The target is a CMP/dCMP-type deaminase domain-containing protein from the Parcubacteria group. Its binding site centres on a helix rich in acidic and polar side chains, together with neighbouring strand and loop residues.

Target sequence: MEYTNITEEDRELIDAATTVIQKNFLYGKHHVGSAVRSKSGKIYVGVHLESQNIDVCAEHVAMGMVVSNGEREFDSIVAITMWDVPKPTIILPCNTCRELINFYGPETWVILEINGGPKKCKAKDLITLA

Starting binder, an antibody Fv: VH: QVQLQESGPGLVKPSETLSLTCTVSGFKITNYDLHWVRQAPGKGLEWLGVIDTDGDTDYNTPFTSRLTISVDTSKNQFSLKLSSVTAADTAVYYCARGVGSIMKHWGQGTLVTVSS VL: EIVLTQSPDFQSVTPKEKVTITCRASQSINQSLHWYQQKPDQSPKLLIKHADELVSGIPSRFSGSGSGTDFTLTINSLEAEDAATYYCQQSFKSPATFGQGTKLEIK

This is the structural model for those sequences.
Amino acid sequence: MEYTNITEEDRELIDAATTVIQKNFLYGKHHVGSAVRSKSGKIYVGVHLESQNIDVCAEHVAMGMVVSNGEREFDSIVAITMWDVPKPTIILPCNTCRELINFYGPETWVILEINGGPKKCKAKDLITLA
Amino acid sequence: QVQLQESGPGLVKPSETLSLTCTVSGFKITNYDLHWVRQAPGKGLEWLGVIDTDGDTDYNTPFTSRLTISVDTSKNQFSLKLSSVTAADTAVYYCARGVGSIMKHWGQGTLVTVSS
Amino acid sequence: EIVLTQSPDFQSVTPKEKVTITCRASQSINQSLHWYQQKPDQSPKLLIKHADELVSGIPSRFSGSGSGTDFTLTINSLEAEDAATYYCQQSFKSPATFGQGTKLEIK
């Protein structure tokens, strides 16, 4: 699999996801933040919700905000965890997030952590990692 | 290339409204949080407020009754209006682009003097 | 409102020395603390974001550390061009706030 270097716009997306989880972290309830850039260039954010029976991924919330604001096209997405890590850290989307991202936008850039720093790949290529 | 530039009158009379415009280039103004920050001569930085990508505003507490920040998307500009000014409002005024309150891109600043 | 208190207010420094500036927040802000440099008659310049992340294009002699309430900006080998006023700024809670500033002068 080949990875693409991130741009300054991708760094801004990481900053947005980092900010939203740093502001809203709560042990046992809110551990992950996500940011999505739509094709219009706007950034939407979301925070993970943990409950006894279900967890709502931060990516799902952020993608839902895009659609709730009347947009349908996704450019890029990232998730940042503060769970059991010494500092906010990029995490790979879980299986349900990979499926959702790929269904709505297989060409969406997914930012992830690769040895040597952040990189990105398309959602359609990420599915093969399972 | 991202650029921001403040413009407006350099002299404003007490009790009147200070009005500034920030003209931007290199980005779509509705995609970023847009801030005003000021600095009185010889003093530190003071955050005035922000207008976010949804058009919602948030103002620093001392300014909530006097400050209006607005966007003109057709001109790629955003503006500041500060009513009922006094000599204490004399400052260099900066506009800035942020992701949240992380402000990487700033205008060069414009001095506004409040004097009769 | 979250008050940021910097220390020292002023420091006279010799080139090549290691310089440390501190910022203390009135409540925990996790790592939502950023550092700016302002040279005379210039607009502020972002140096460090998220407490410890060096902004692209900023010299590696600058570094940041801290989490919670206590934060540090370090200049590892001061250069003459580093004479400036330094501000910390938090993005944890509205209103955004700056520290009062730390002025560095070259001896």

All structures and binding effects here are computed estimates that have not been tested by experiment. Numbering runs sequentially along each chain, and each step alters the incumbent, the best design so far.

## Step 1: CDR-H3 and CDR-L3

What does heavy-chain R97Y + light-chain S91E do?

Result: A large predicted loss. Heavy-chain Arg97 forms a salt bridge with target Glu12, while light-chain Ser91 only grazes target Lys23. The variant has no reliable pose. Removing a positive charge and adding a negative one may suit this acidic helix poorly.

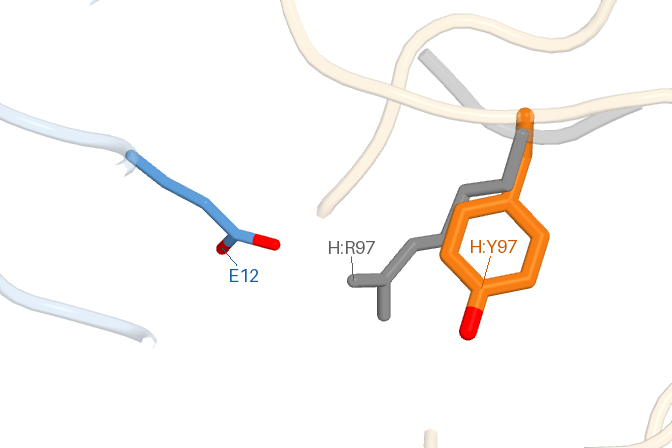
Heavy-chain R97Y is shown with target Glu12, with the old side chain gray, the new one orange and the target blue. Here and below, any dashes link polar atoms that lie close in one sampled model; some don't hold up in repeat predictions, and the text doesn't count them.

## Step 2: Slight reshaping in several loops

How does heavy-chain N31Q + light-chain I29V + light-chain S91L fare?

Result: The predicted loss is large. In CDR-H1, heavy-chain Asn31 hydrogen-bonds to the backbone of target Ser40 and rests against Gly41 and Lys42. Both light-chain residues make only marginal contact. The longer glutamine may misplace its amide, but the variant cannot be placed with confidence and no substitution is isolated.

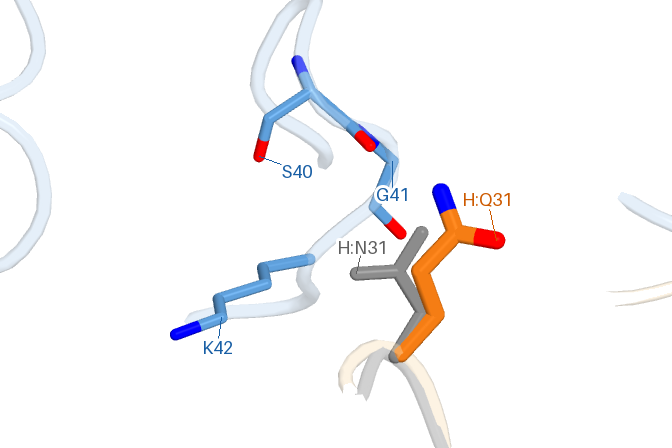
Heavy-chain N31Q appears with target Ser40, Gly41 and Lys42.

## Step 3: Size, polarity and charge

What follows from heavy-chain T30W + heavy-chain I102S + light-chain H50R?

Result: Predicted binding falls sharply. Light-chain His50 hydrogen-bonds to target Asp15 and lies against Thr18, whereas the two heavy-chain residues merely brush the target. Arginine might be too long here despite its complementary charge, though the new pose is uncertain and either heavy-chain change could contribute.

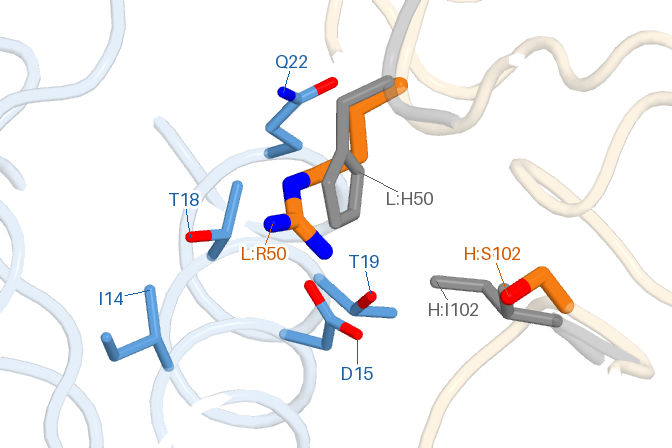
Light-chain H50R + heavy-chain I102S is shown with target Ile14, Asp15, Thr18, Thr19 and Gln22.

## Step 4: An acid in CDR-L1

What happens with light-chain N30E alone?

Result: It brings a large predicted loss. Light-chain Asn30 hydrogen-bonds to the backbone of target Gln22. Glutamate is longer, charged and unable to donate a hydrogen bond, which may explain why no dependable pose emerges.

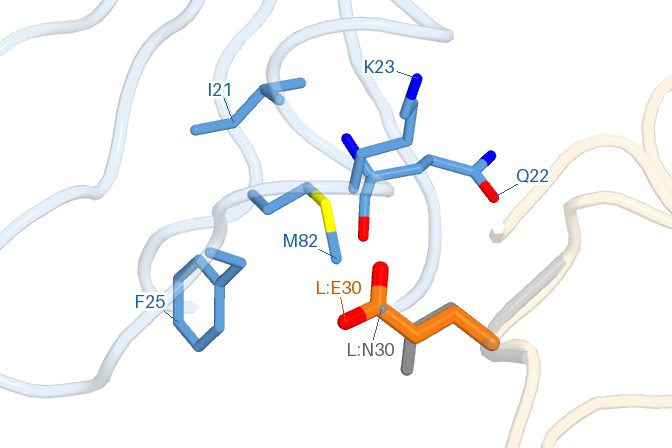
Light-chain N30E appears with target Ile21, Gln22, Lys23, Phe25 and Met82.

## Step 5: Glycine in CDR-L1

How does light-chain N30G compare with the incumbent?

Result: Again the predicted loss is large, and the pose is unresolved. Glycine removes the side chain that reaches target Gln22 and may loosen the loop. Added charge therefore cannot explain both losses at this position.

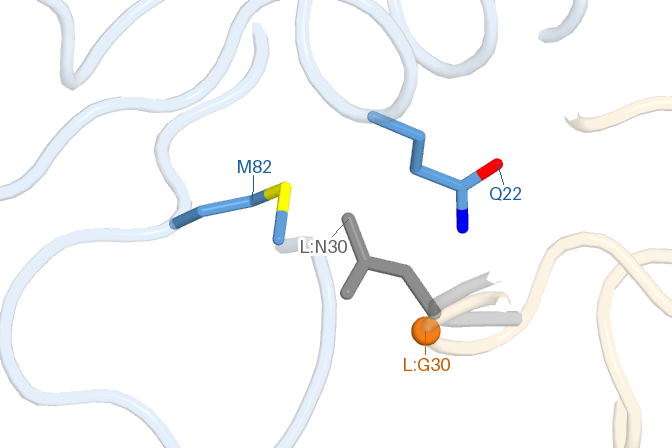
Light-chain N30G is drawn with target Gln22 and Met82.

## Step 6: Amides for charges

What comes of heavy-chain R97N + light-chain D52N?

Result: A large loss is predicted. Heavy-chain Arg97 pairs with target Glu12, and light-chain Asp52 with target Lys87. Neutral asparagine can preserve neither salt bridge, a plausible cause, although the variant's contacts are uncertain and the two effects cannot be separated.

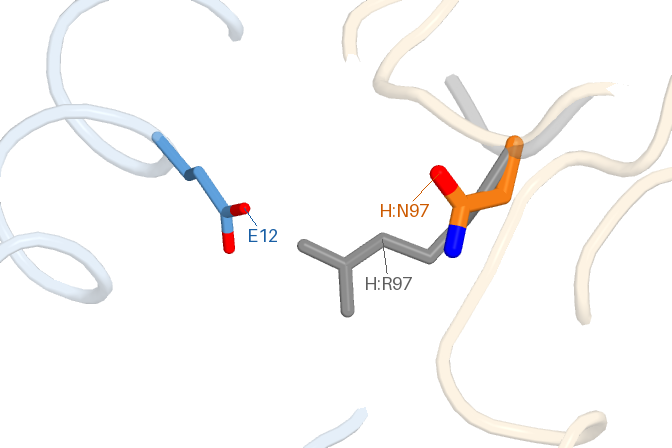
Heavy-chain R97N is shown with target Glu12.

## Step 7: Serines in CDR-H1

What is the effect of heavy-chain K28S + T30S?

Result: The pair gives a large predicted loss, with no trustworthy pose. Heavy-chain Lys28 and Thr30 only skim target Ser40 and Lys42, respectively, so the contacts do not explain it.

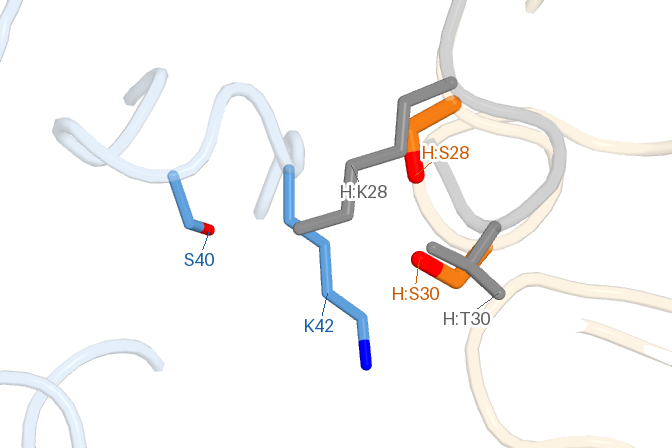
Heavy-chain K28S + T30S appears with target Ser40 and Lys42.

## Step 8: A methyl group in CDR-H3

How does heavy-chain G100A fare?

Result: A large predicted gain makes this the new incumbent. Glycine has no steady target contact, whereas alanine rests against target Thr19. Heavy-chain Val99 shifts from target Ala16 to Ile43, and heavy-chain Tyr32 loses its hydrogen bond to target Glu12. The methyl group probably fills a small gap and may also stiffen the loop.

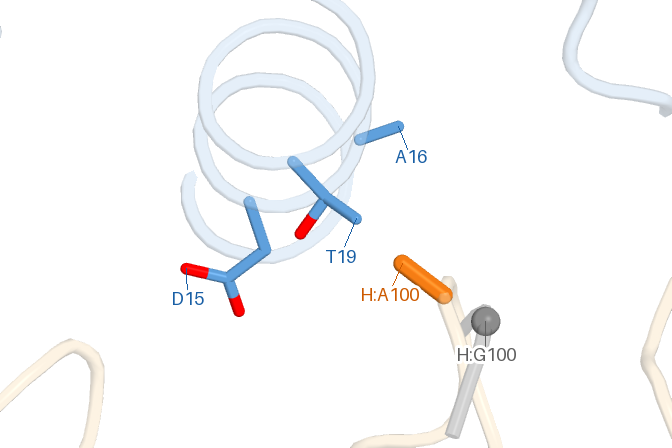
Heavy-chain G100A is drawn with target Asp15, Ala16 and Thr19.

## Step 9: A ring in CDR-H1

What does heavy-chain N31Y do?

Result: The predicted loss is large. The incumbent's asparagine fits against target Ser40, Gly41 and Lys42, while the tyrosine variant finds no convincing pose. As in step 2, a short amide seems better suited to approaching the target backbone.

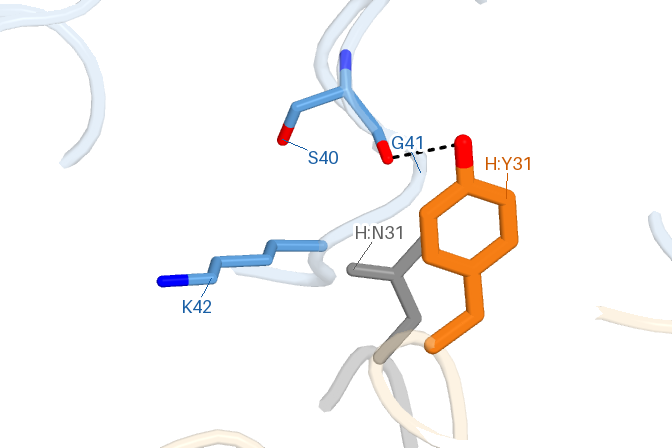
Heavy-chain N31Y is shown with target Ser40, Gly41 and Lys42.

## Step 10: Loops and framework

What happens with heavy-chain R97S + light-chain K49Q + light-chain F92P?

Result: Together they produce a large predicted loss. The substitutions remove the charges pairing heavy-chain Arg97 with target Glu12 and light-chain Lys49 with target Asp15. They also remove the light-chain Phe92 ring that lies against target Gln22 and Lys23. Any of these could matter, and the new contacts cannot be assigned.

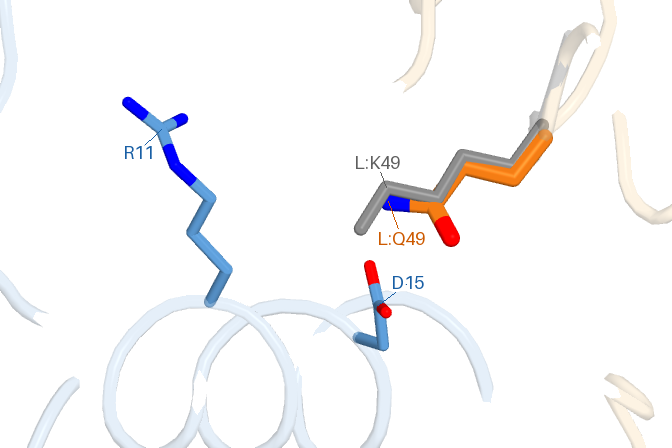
Light-chain K49Q appears with target Arg11 and Asp15.

## Step 11: A ring in CDR-H3

How does heavy-chain A100Y compare?

Result: Predicted binding drops steeply, so alanine stays. Its methyl group meets target Thr19, whereas the tyrosine variant cannot be reliably positioned. With glycine also inferior, the likely explanation is a space that rewards a small side chain but cannot hold a ring.

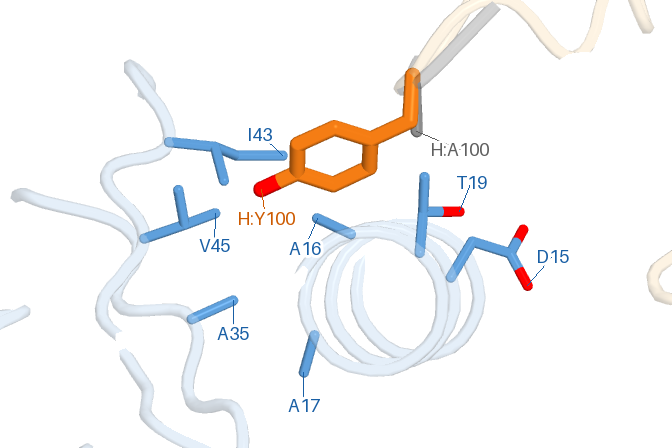
Heavy-chain A100Y is drawn with target residues including Asp15, Ala16, Thr19 and Ile43.

## Step 12: Polar positions on both chains

What follows from heavy-chain K104N + light-chain N30H + light-chain S56Y?

Result: A predicted gain, and all three enter the incumbent. Heavy-chain residue 104 trades a salt bridge with target Glu8 for hydrogen bonds to Glu8 and Glu12, and heavy-chain His105 gains one to target Glu8. Light-chain His30 gives up the backbone hydrogen bond but nestles against target Gln22 and Met82, so that bond appears dispensable here. Light-chain residue 56 has no steady contact before or after. No single substitution can take the credit.

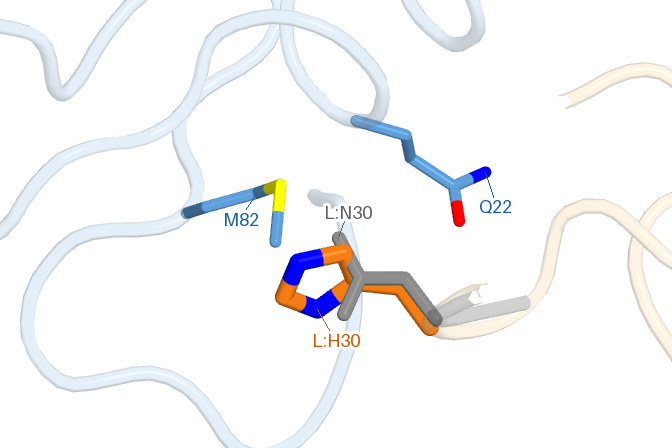
Light-chain N30H is shown with target Gln22 and Met82.

## Step 13: A pair in CDR-L1

What comes of light-chain H30N + S32L?

Result: The pair yields a predicted gain and is carried forward. Light-chain Asn30 recovers its bond to the backbone of target Gln22. Light-chain Leu32 replaces serine's hydrogen bonds to target Gln22 with packing against Thr19 and Gln22.

Nearby, light-chain Gln31 gains a hydrogen bond to target Gln22, light-chain His50 moves its hydrogen bond from target Asp15 to Thr19, and light-chain Phe92 loses its packing against target Lys23. Leucine may usefully cover the carbon-rich parts of these polar side chains, but its effect is not isolated.

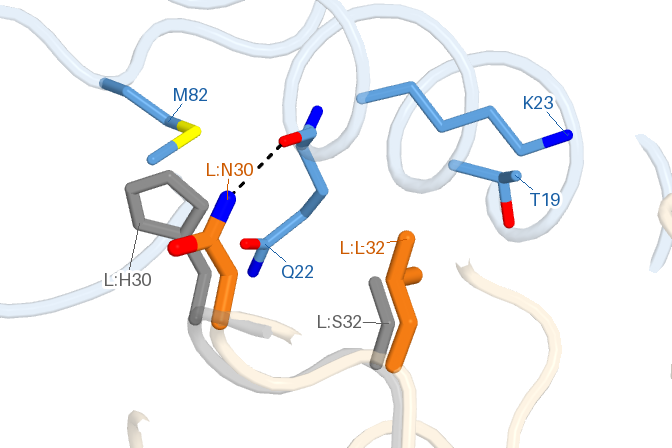
Light-chain H30N + S32L appears with target Thr19, Gln22, Lys23 and Met82.

## Step 14: Aromatics on both chains

What is the effect of heavy-chain I102F + light-chain Q31Y?

Result: A predicted loss leaves the incumbent in place. Heavy-chain Phe102 leans on target Asp15, as isoleucine does. Light-chain Tyr31 keeps the backbone hydrogen bond to target Gln22 but loses the side-chain one, instead packing against Gln22 and Pro88 and bonding to the Pro86 backbone. Heavy-chain Ala100 shifts from target Thr19 to Asp15. The added contacts may be worth less than those surrendered.

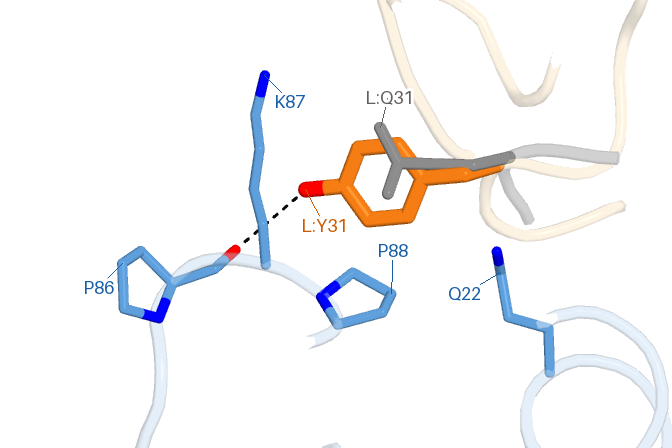
Light-chain Q31Y is drawn with target Gln22, Pro86, Lys87 and Pro88.

## Step 15: Tryptophan in CDR-L3

What does light-chain S91W do?

Result: Predicted binding is essentially unchanged, and the incumbent stays. Where serine grazes target Lys23, tryptophan hydrogen-bonds to it through its own backbone. Heavy-chain Ala100 adds packing against target Asp15 and Ala16 and a backbone hydrogen bond to Thr19. Why these extra contacts bring no benefit is unclear.

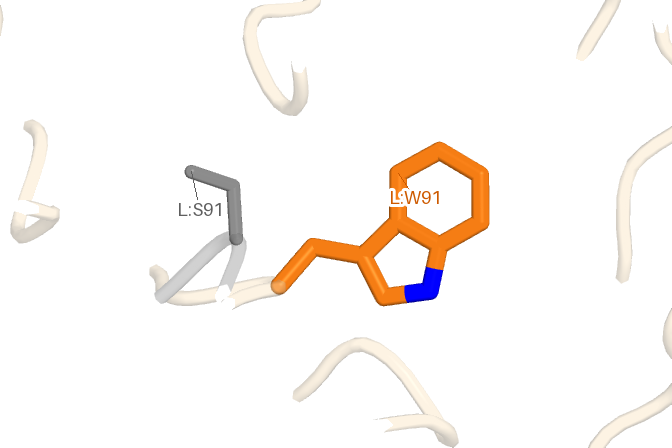
Light-chain S91W is shown with no target residue near enough to draw.

## The best design and what the target favors

The step 13 design is best overall, with a large predicted gain over the start. It carries heavy-chain G100A + K104N and light-chain S32L + S56Y. In its model, light-chain Tyr56 rests against target Arg11, while the hydrogen bonds of heavy-chain Asn104 no longer appear.

Final sequence: VH: QVQLQESGPGLVKPSETLSLTCTVSGFKITNYDLHWVRQAPGKGLEWLGVIDTDGDTDYNTPFTSRLTISVDTSKNQFSLKLSSVTAADTAVYYCARGVASIMNHWGQGTLVTVSS VL: EIVLTQSPDFQSVTPKEKVTITCRASQSINQLLHWYQQKPDQSPKLLIKHADELVYGIPSRFSGSGSGTDFTLTINSLEAEDAATYYCQQSFKSPATFGQGTKLEIK

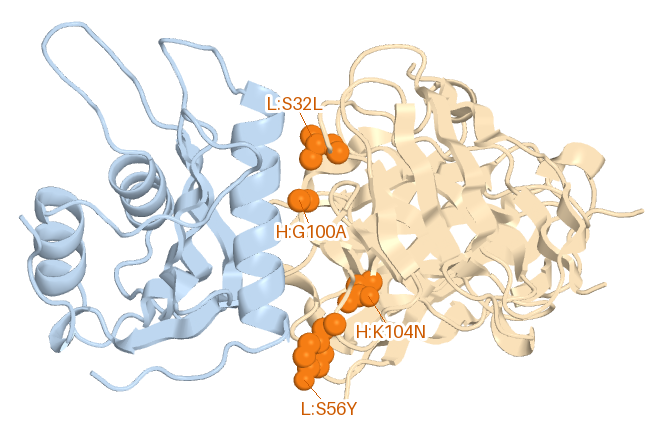
The final complex shows the target in pale blue and the binder in pale orange, with side chains that differ from the start as orange spheres.

The predictions favor positive partners for the helix's acids: heavy-chain Arg97 for target Glu12 and light-chain Lys49 for target Asp15, although neither is varied alone. Around target Thr19 they favor well-fitted nonpolar side chains, most clearly heavy-chain Ala100 and more tentatively light-chain Leu32. Neutral amides suit the polar contacts, with heavy-chain Asn31 at target Ser40 and light-chain Asn30 and Gln31 at target Gln22.

They disfavor glycine or tyrosine at heavy-chain 100, larger residues at heavy-chain 31, paired serines at heavy-chain 28 and 30, and glutamate or glycine at light-chain 30, where histidine appears tolerated. Added bulk and extra contacts do not by themselves improve predicted binding.